Designing a minibinder against a Nitrososphaerota nitroreductase

The site on this nitroreductase from Nitrososphaerota posed a problem of mixed chemistry. Its strands displayed a tryptophan and aliphatic side chains among arginines and acidic residues, so a binder had to cover greasy surface without stranding the charges beside it. All structures here were modelled, and every verdict on binding came from a prediction, not a measurement.

Target sequence: MQPGAFRAILVTKGRKTGKEHAVWLRAVSYDNMVYFSRRNEHSDWLKNALVNHTVRVEWDNRSHSGVASLVTDRVLAQKISELKYPGEERAQEVRIVLQIRLDDMNNG

Starting binder, a helical protein of 66 residues: MSVREKTALVDRLAKENPELKEAVNGSLYDLVYKKLYEVLKEKGMSEGEAKKLAAEIVELMKKGDQ

Here is the predicted structure of the unmutated complex.
Amino acid sequence: MQPGAFRAILVTKGRKTGKEHAVWLRAVSYDNMVYFSRRNEHSDWLKNALVNHTVRVEWDNRSHSGVASLVTDRVLAQKISELKYPGEERAQEVRIVLQIRLDDMNNG
Amino acid sequence: MSVREKTALVDRLAKENPELKEAVNGSLYDLVYKKLYEVLKEKGMSEGEAKKLAAEIVELMKKGDQ
Repeated sequence: MQPGAFRAILVTKGRKTGKEHAVWLRAVSYDNMVYFSRRNEHSDWLKNALVNHTVRVEWDNRSHSGVASLVTDRVLAQKISELKYPGEERAQEVRIVLQIRLDDMNNG
Repeated sequence: MSVREKTALVDRLAKENPELKEAVNGSLYDLVYKKLYEVLKEKGMSEGEAKKLAAEIVELMKKGDQ
């Protein structure tokens, strides 16, 4: 998978309802991982993924199961912003970043 | 149309239109709207329906880009 930004659906399990929630997001592929980011913690998809780490990512009519975790390395978090917003002021931001390790993409 | 139906449509059209694919991946909202409108009309959708659907898809993009 080439590094860079792409559009994907992130599917999380609702932390209160248990129902699936699908959101169409700008994702980043980097080093065989998929990343999503937000400026703040108030997003339902972020809260859901931090409670139930089992998620799906869908693009190109394919669904991939994966495990979500929070990125704590500020250098990596900024790198993800650089890949998400190339050439923009937002590329400098250290955001809240969710890393997805896809179950079927570790063949790298 | 559902969210998944809209995103599948965009994925299909983007495979046929590299400029659309680049605009979608780069969040170039005005260009995405323009290209979607043009392609939807070429496929036979009325002007009103094409404008409405293109606008809805751009709003989905903006929502996810927040």

In the starting model, binder residues T7 and V10 of helix 1 and I57, L60 and M61 of helix 4 surrounded the target's W24. The binder's R4 formed a salt bridge with target E58, and its D65 with target R7. Each mutant was built on, and compared with, the leading design at the time, called the reference.

M61→I, in helix 4, scored above the starting design. Isoleucine kept methionine's contacts with target R7 and W24, although the main-chain hydrogen bond to R7 went, and binder I57 left W24. Further along, binder G64 gained a backbone hydrogen bond with target R26, while D65 gained a salt bridge to R26 and a main-chain bond to target Y85. The stiffer, branched side chain may have seated the helix end better. This mutant became the reference.

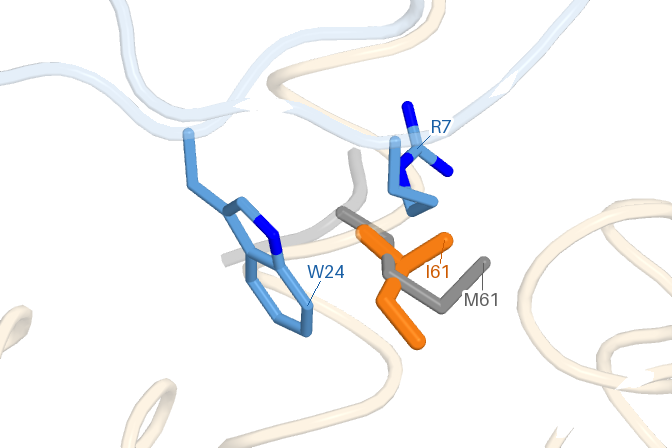
M61→I beside target R7 and W24, with the old side chain in gray, the new one in orange and target residues in blue. Here and below, any dashes link polar atoms that lie close in one sampled model; the discussion ignores those that don't recur across predictions.

D11→E, in helix 1, came out ahead in the prediction and was carried forward. Neither acid held a lasting contact with the target, so the contacts did not explain the gain. Glutamate generally suits a helix better than aspartate, which may have contributed.

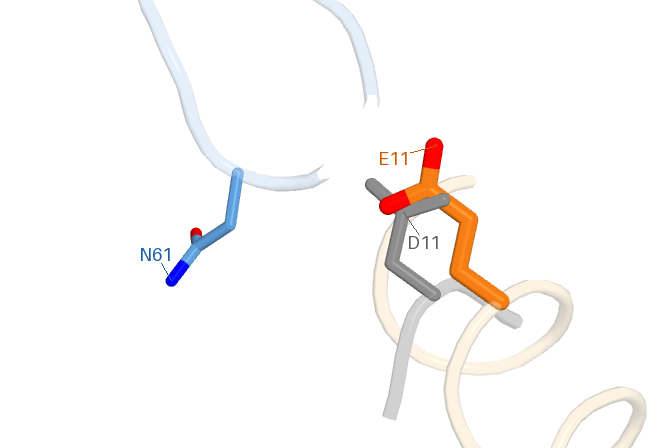
D11→E shown with target N61.

With L60→E in helix 4, predicted affinity was lower. Glutamate still lay against target W24, binder I57 returned to that ring, and I61 gained a main-chain bond to target R7. A carboxylate is costly to shield from water, however, and probably made a poorer neighbor for the indole than leucine had.

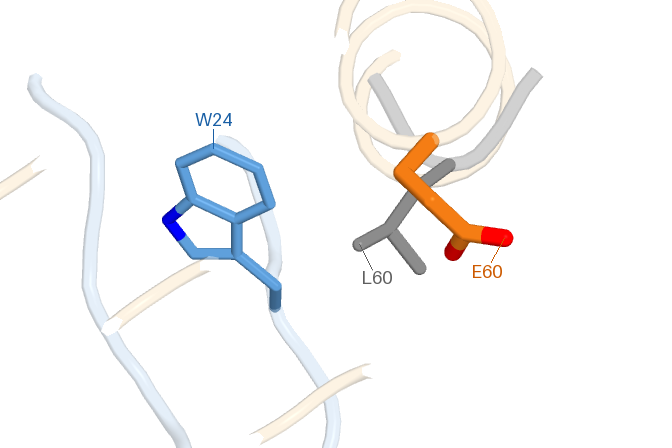
L60→E next to target W24.

G64→W, near the end of helix 4, scored far below the reference. Glycine had made a backbone-to-backbone hydrogen bond with target R26, whereas the mutant could not be placed reliably on the target. Such a close approach of main chains may have left no room for an indole.

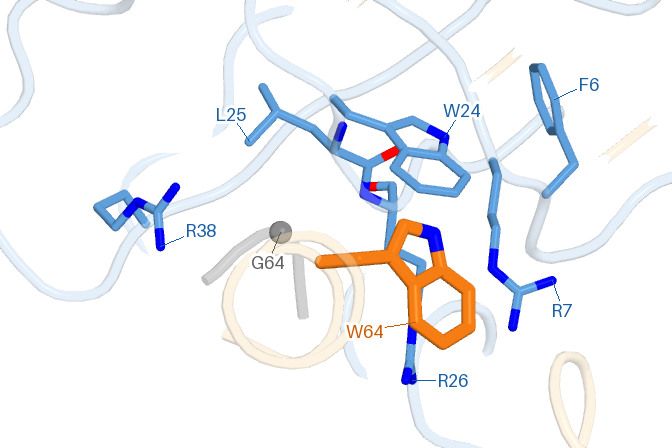
G64→W among target R7, W24, L25, R26 and R38.

D65→E, at the next position, was expected to be a much weaker binder. Aspartate had formed salt bridges with target R7 and R26, while its main chain bonded to target Y85 and R90. Glutamate preserved the charge, yet the predicted binding arrangement became uncertain, suggesting that side-chain length mattered too.

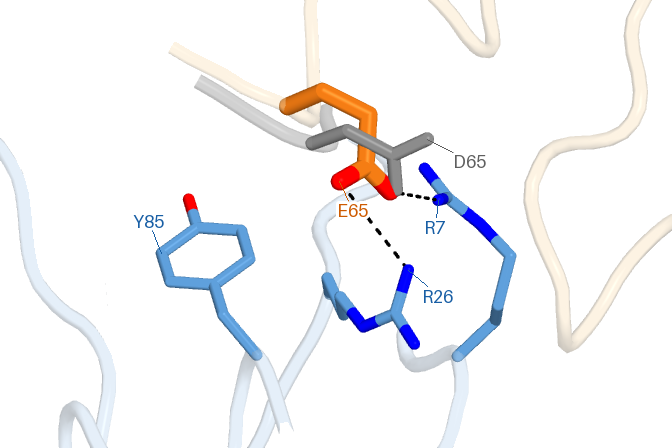
D65→E with target R7, R26 and Y85.

G64→E came out far behind in the prediction. An acid might seem suited to the nearby target arginines, but no dependable model of the complex emerged. As with tryptophan, the added side chain probably obstructed the backbone approach to target R26.

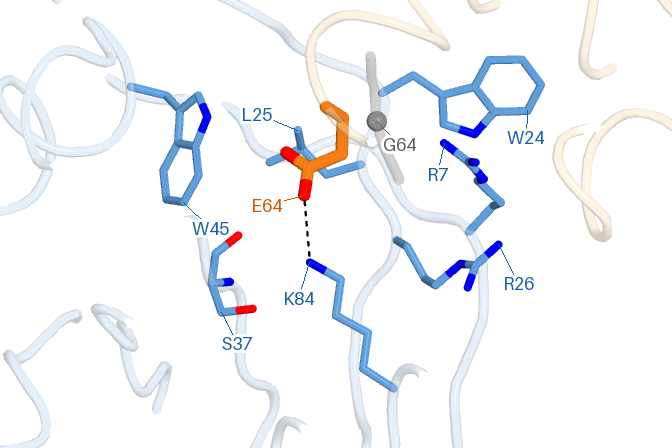
G64→E with target R7, W24, L25, R26 and K84.

D65→Y scored below the reference. Tyrosine rested against target R26, Y85, E88 and R90, hydrogen-bonded to E88 and kept the main-chain bond to Y85. Aspartate's salt bridges disappeared, as did a hydrogen bond from binder S27 to target R26. The new aromatic contacts apparently did not repay the lost charge pairing.

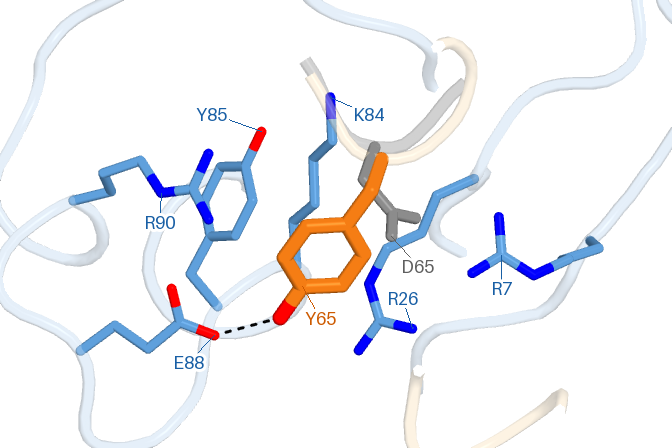
D65→Y among target R7, R26, Y85, E88 and R90.

For G64→I, predicted affinity was much lower, and the binder's placement was again uncertain. Aromatic, acidic and aliphatic replacements had now fared alike, which suggested that glycine's bond with target R26 depended on the absence of a side chain.

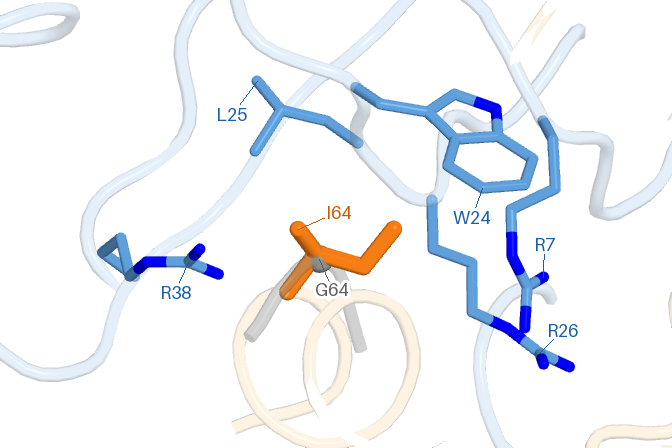
G64→I with target R7, W24, L25, R26 and R38.

R4→K, in helix 1, was expected to be a weaker binder. Arginine had paired with target E58 despite lying near the like charge of target R56. Lysine kept the positive charge but made no persistent contact, so the reach and broad hydrogen-bonding edge of the guanidinium group seemed to matter.

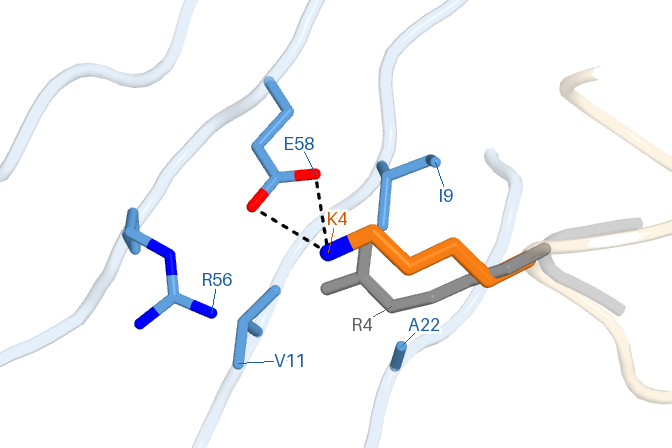
R4→K with target I9, V11, A22, R56 and E58.

R4→N scored far below the reference. The short, neutral amide gave up the salt bridge with target E58 and bonded to the backbone of target A22. Binder E11 and V24 gained contacts with target W24, and E11 also with target I9, but L60 left W24 and D65 lost its main-chain bond to target R90. Losing the charge pair may have unsettled the wider interface.

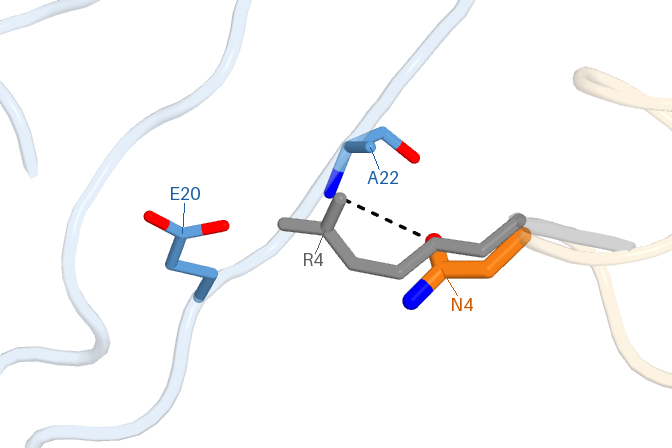
R4→N with target E20 and A22, the old binder overlaid on the new pose.

D65→H came out far behind in the prediction, with no trustworthy placement of the binder. Histidine is bulkier than aspartate and mostly neutral, and presumably could not replace its salt bridges with target R7 and R26.

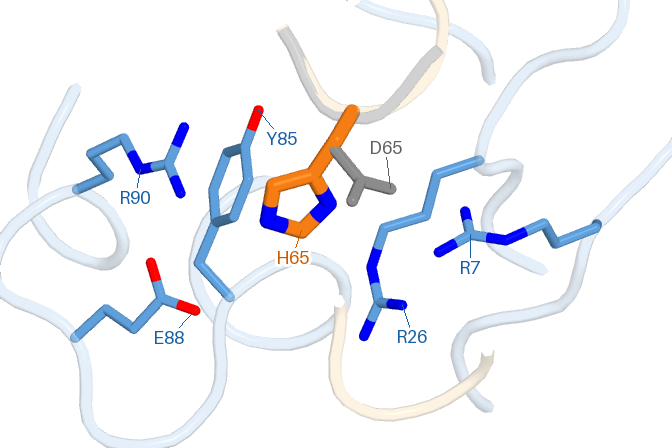
D65→H with target R7, R26, Y85, E88 and R90.

With R4→W, predicted affinity was lower. The indole spread over target I9, V11, A22 and E58, and the main-chain bond of binder Q66 switched from target R38 to R95. Like lysine and asparagine, tryptophan made no salt bridge with E58, and the added nonpolar contact seemed insufficient compensation.

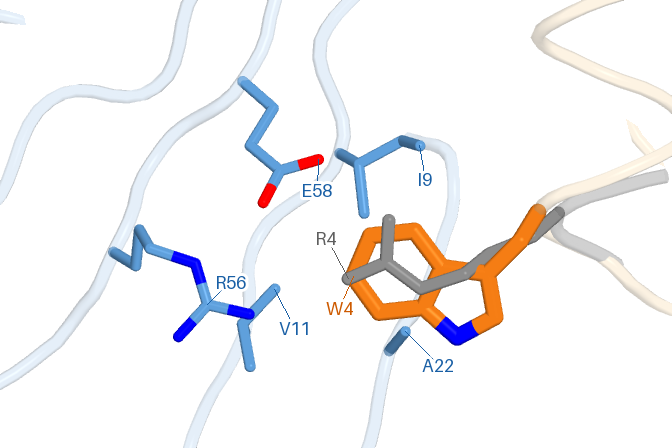
R4→W with target I9, V11, A22, R56 and E58.

T7→Y, in helix 1, scored far above the reference. Threonine had touched target I9 and W24. Tyrosine kept those contacts, extended to target R7, A8 and W59, and hydrogen-bonded to the backbone of R7. Binder V3 and I57 also met W24 and I61 leaned on R7, although D65 lost its bond to target R90. The ring probably filled space that threonine could not, while its hydroxyl found a polar partner. This mutant became the reference.

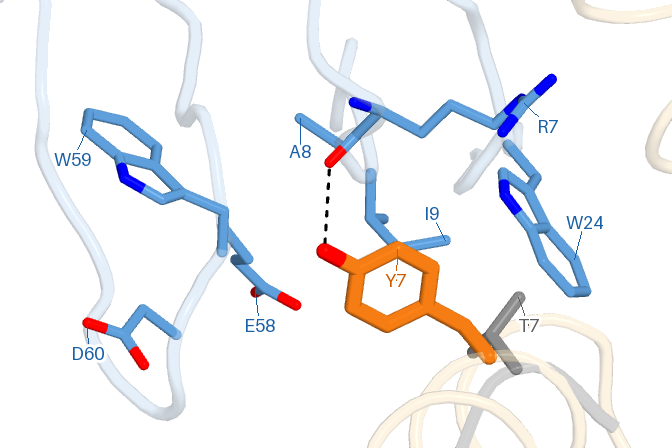
T7→Y among target R7, A8, I9, W24 and W59.

Q66→M, at the binder's C-terminus, came out about level in the prediction and was not kept. Both residues bonded to target R38, K84 and Y85 through their main chain, which plausibly made the side chain unimportant.

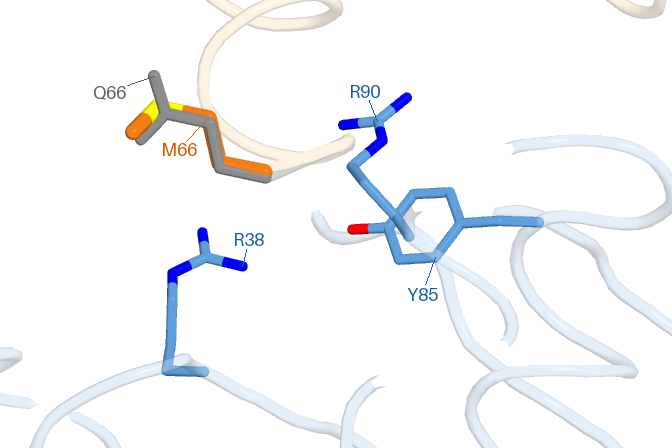
Q66→M with target R38, Y85 and R90.

D65→E, tested again with Y7 now in the binder, was expected to be a much weaker binder. This time the model retained the salt bridges with target R7 and R26 and the main-chain bond to Y85. The losses lay nearby: binder S27 parted from target R26, I61 from R7, and K63 from R38. The extra methylene apparently preserved the charge pairs at its neighbors' expense.

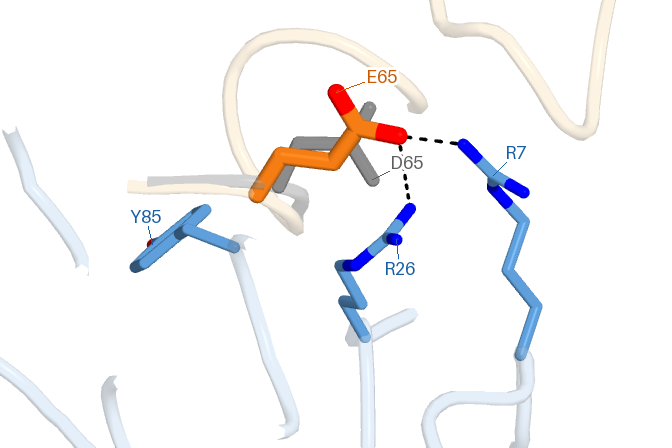
D65→E in the Y7-containing binder, with target R7, R26 and Y85.

D65→W scored far below the reference. Tryptophan lay against target R7 and R26 and kept the main-chain bond to Y85, but could form no salt bridges. Binder I61 lost contact with R7, while Q66 gained a main-chain bond to target R95. An aromatic face again seemed a poor substitute for a compact carboxylate.

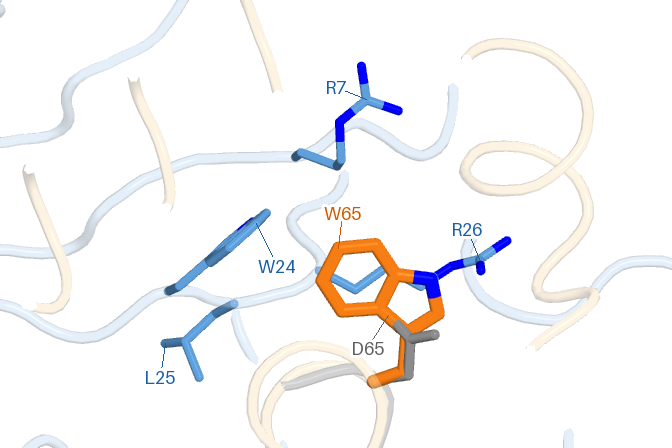
D65→W with target R7, W24, L25 and R26.

For K6→I, in helix 1, predicted affinity was lower. Lysine had only grazed target W24, and isoleucine made fuller contact. The adjacent binder Y7, however, left target R7 and A8 and moved its hydrogen bond to the backbone of target D60, while binder V24 met R7. The new contact may have cost tyrosine its better position.

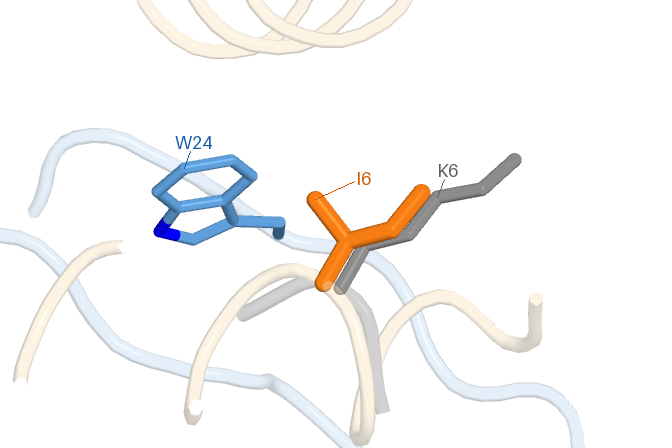
K6→I next to target W24.

S27→E, in a binder loop, came out far behind in the prediction. Serine had hydrogen-bonded to target R7 and R26, whereas glutamate bonded to target Y85 and paired with R90. The whole binder shifted: Y7 left target R7 for target V23, binder V3 left W24, and binder V24 settled against R7 and W24. The longer, charged side chain apparently gained its salt bridge by disturbing the overall fit.

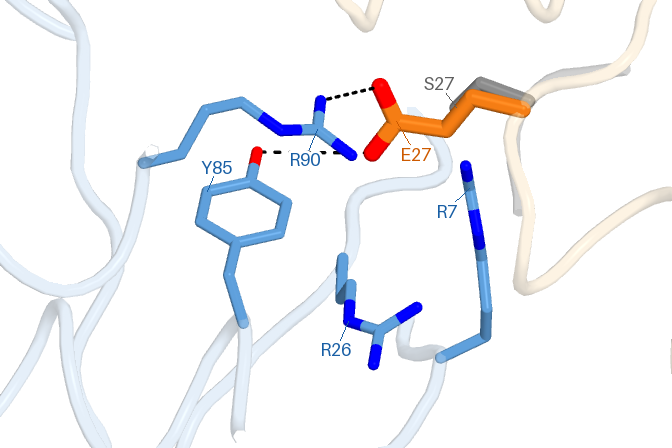
S27→E with target R7, R26, Y85 and R90, the old binder overlaid on the new pose.

Q66→K scored about the same as the reference and was not adopted. The main-chain bonds to target R38, K84 and Y85 persisted, again suggesting indifference to this side chain. Binder R4 gained a salt bridge with target E20, without evident benefit.

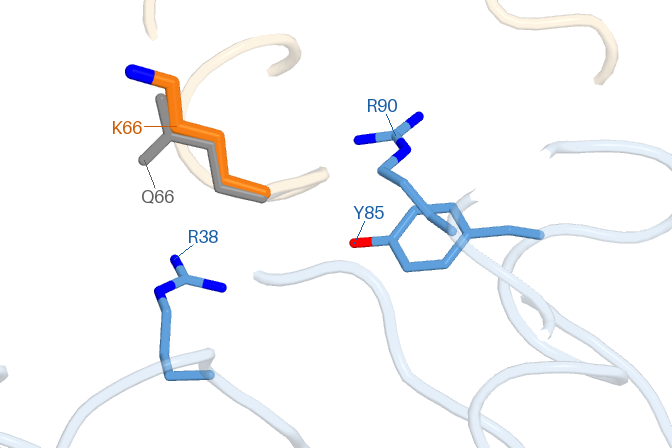
Q66→K with target R38, Y85 and R90.

The best design was therefore the T7→Y mutant, which also carried M61→I and D11→E. Its interface was modelled with confidence, and it was expected to be a much stronger binder than the starting design.

Final binder sequence: MSVREKYALVERLAKENPELKEAVNGSLYDLVYKKLYEVLKEKGMSEGEAKKLAAEIVELIKKGDQ

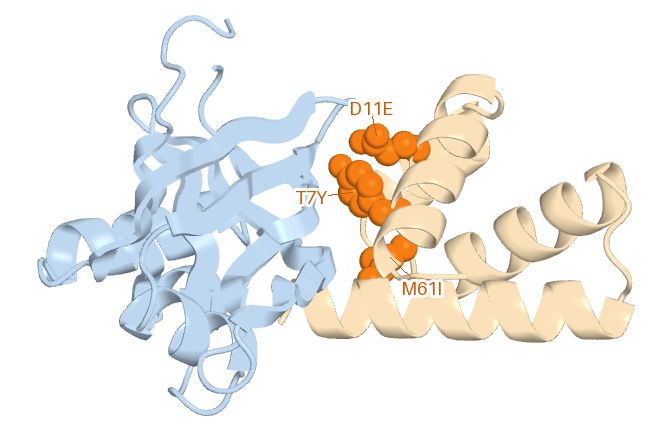
The final complex, with the target in pale blue, the binder in pale orange and side chains that differ from the start as orange spheres.

For this target, the predictions favored a nonpolar cover over W24, supplied by binder V3, V10, I57, L60 and I61, together with a tyrosine at binder position 7 that spanned target I9, W24 and W59 and bonded to the backbone of R7. At target R7 and R26 they favored small binder residues: glycine at 64 for the backbone approach, aspartate at 65 for the salt bridges and serine at 27 for hydrogen bonds. Arginine at binder position 4 was the preferred partner for target E58. Position 66 tolerated different side chains, and glutamate at 11 helped for reasons the contacts left open.

The predictions disfavored an acid at binder position 60, every side chain tried at 64, and longer or aromatic replacements at 65. They also disfavored mutations such as K6→I and S27→E, which added a local contact while displacing the binder's Y7.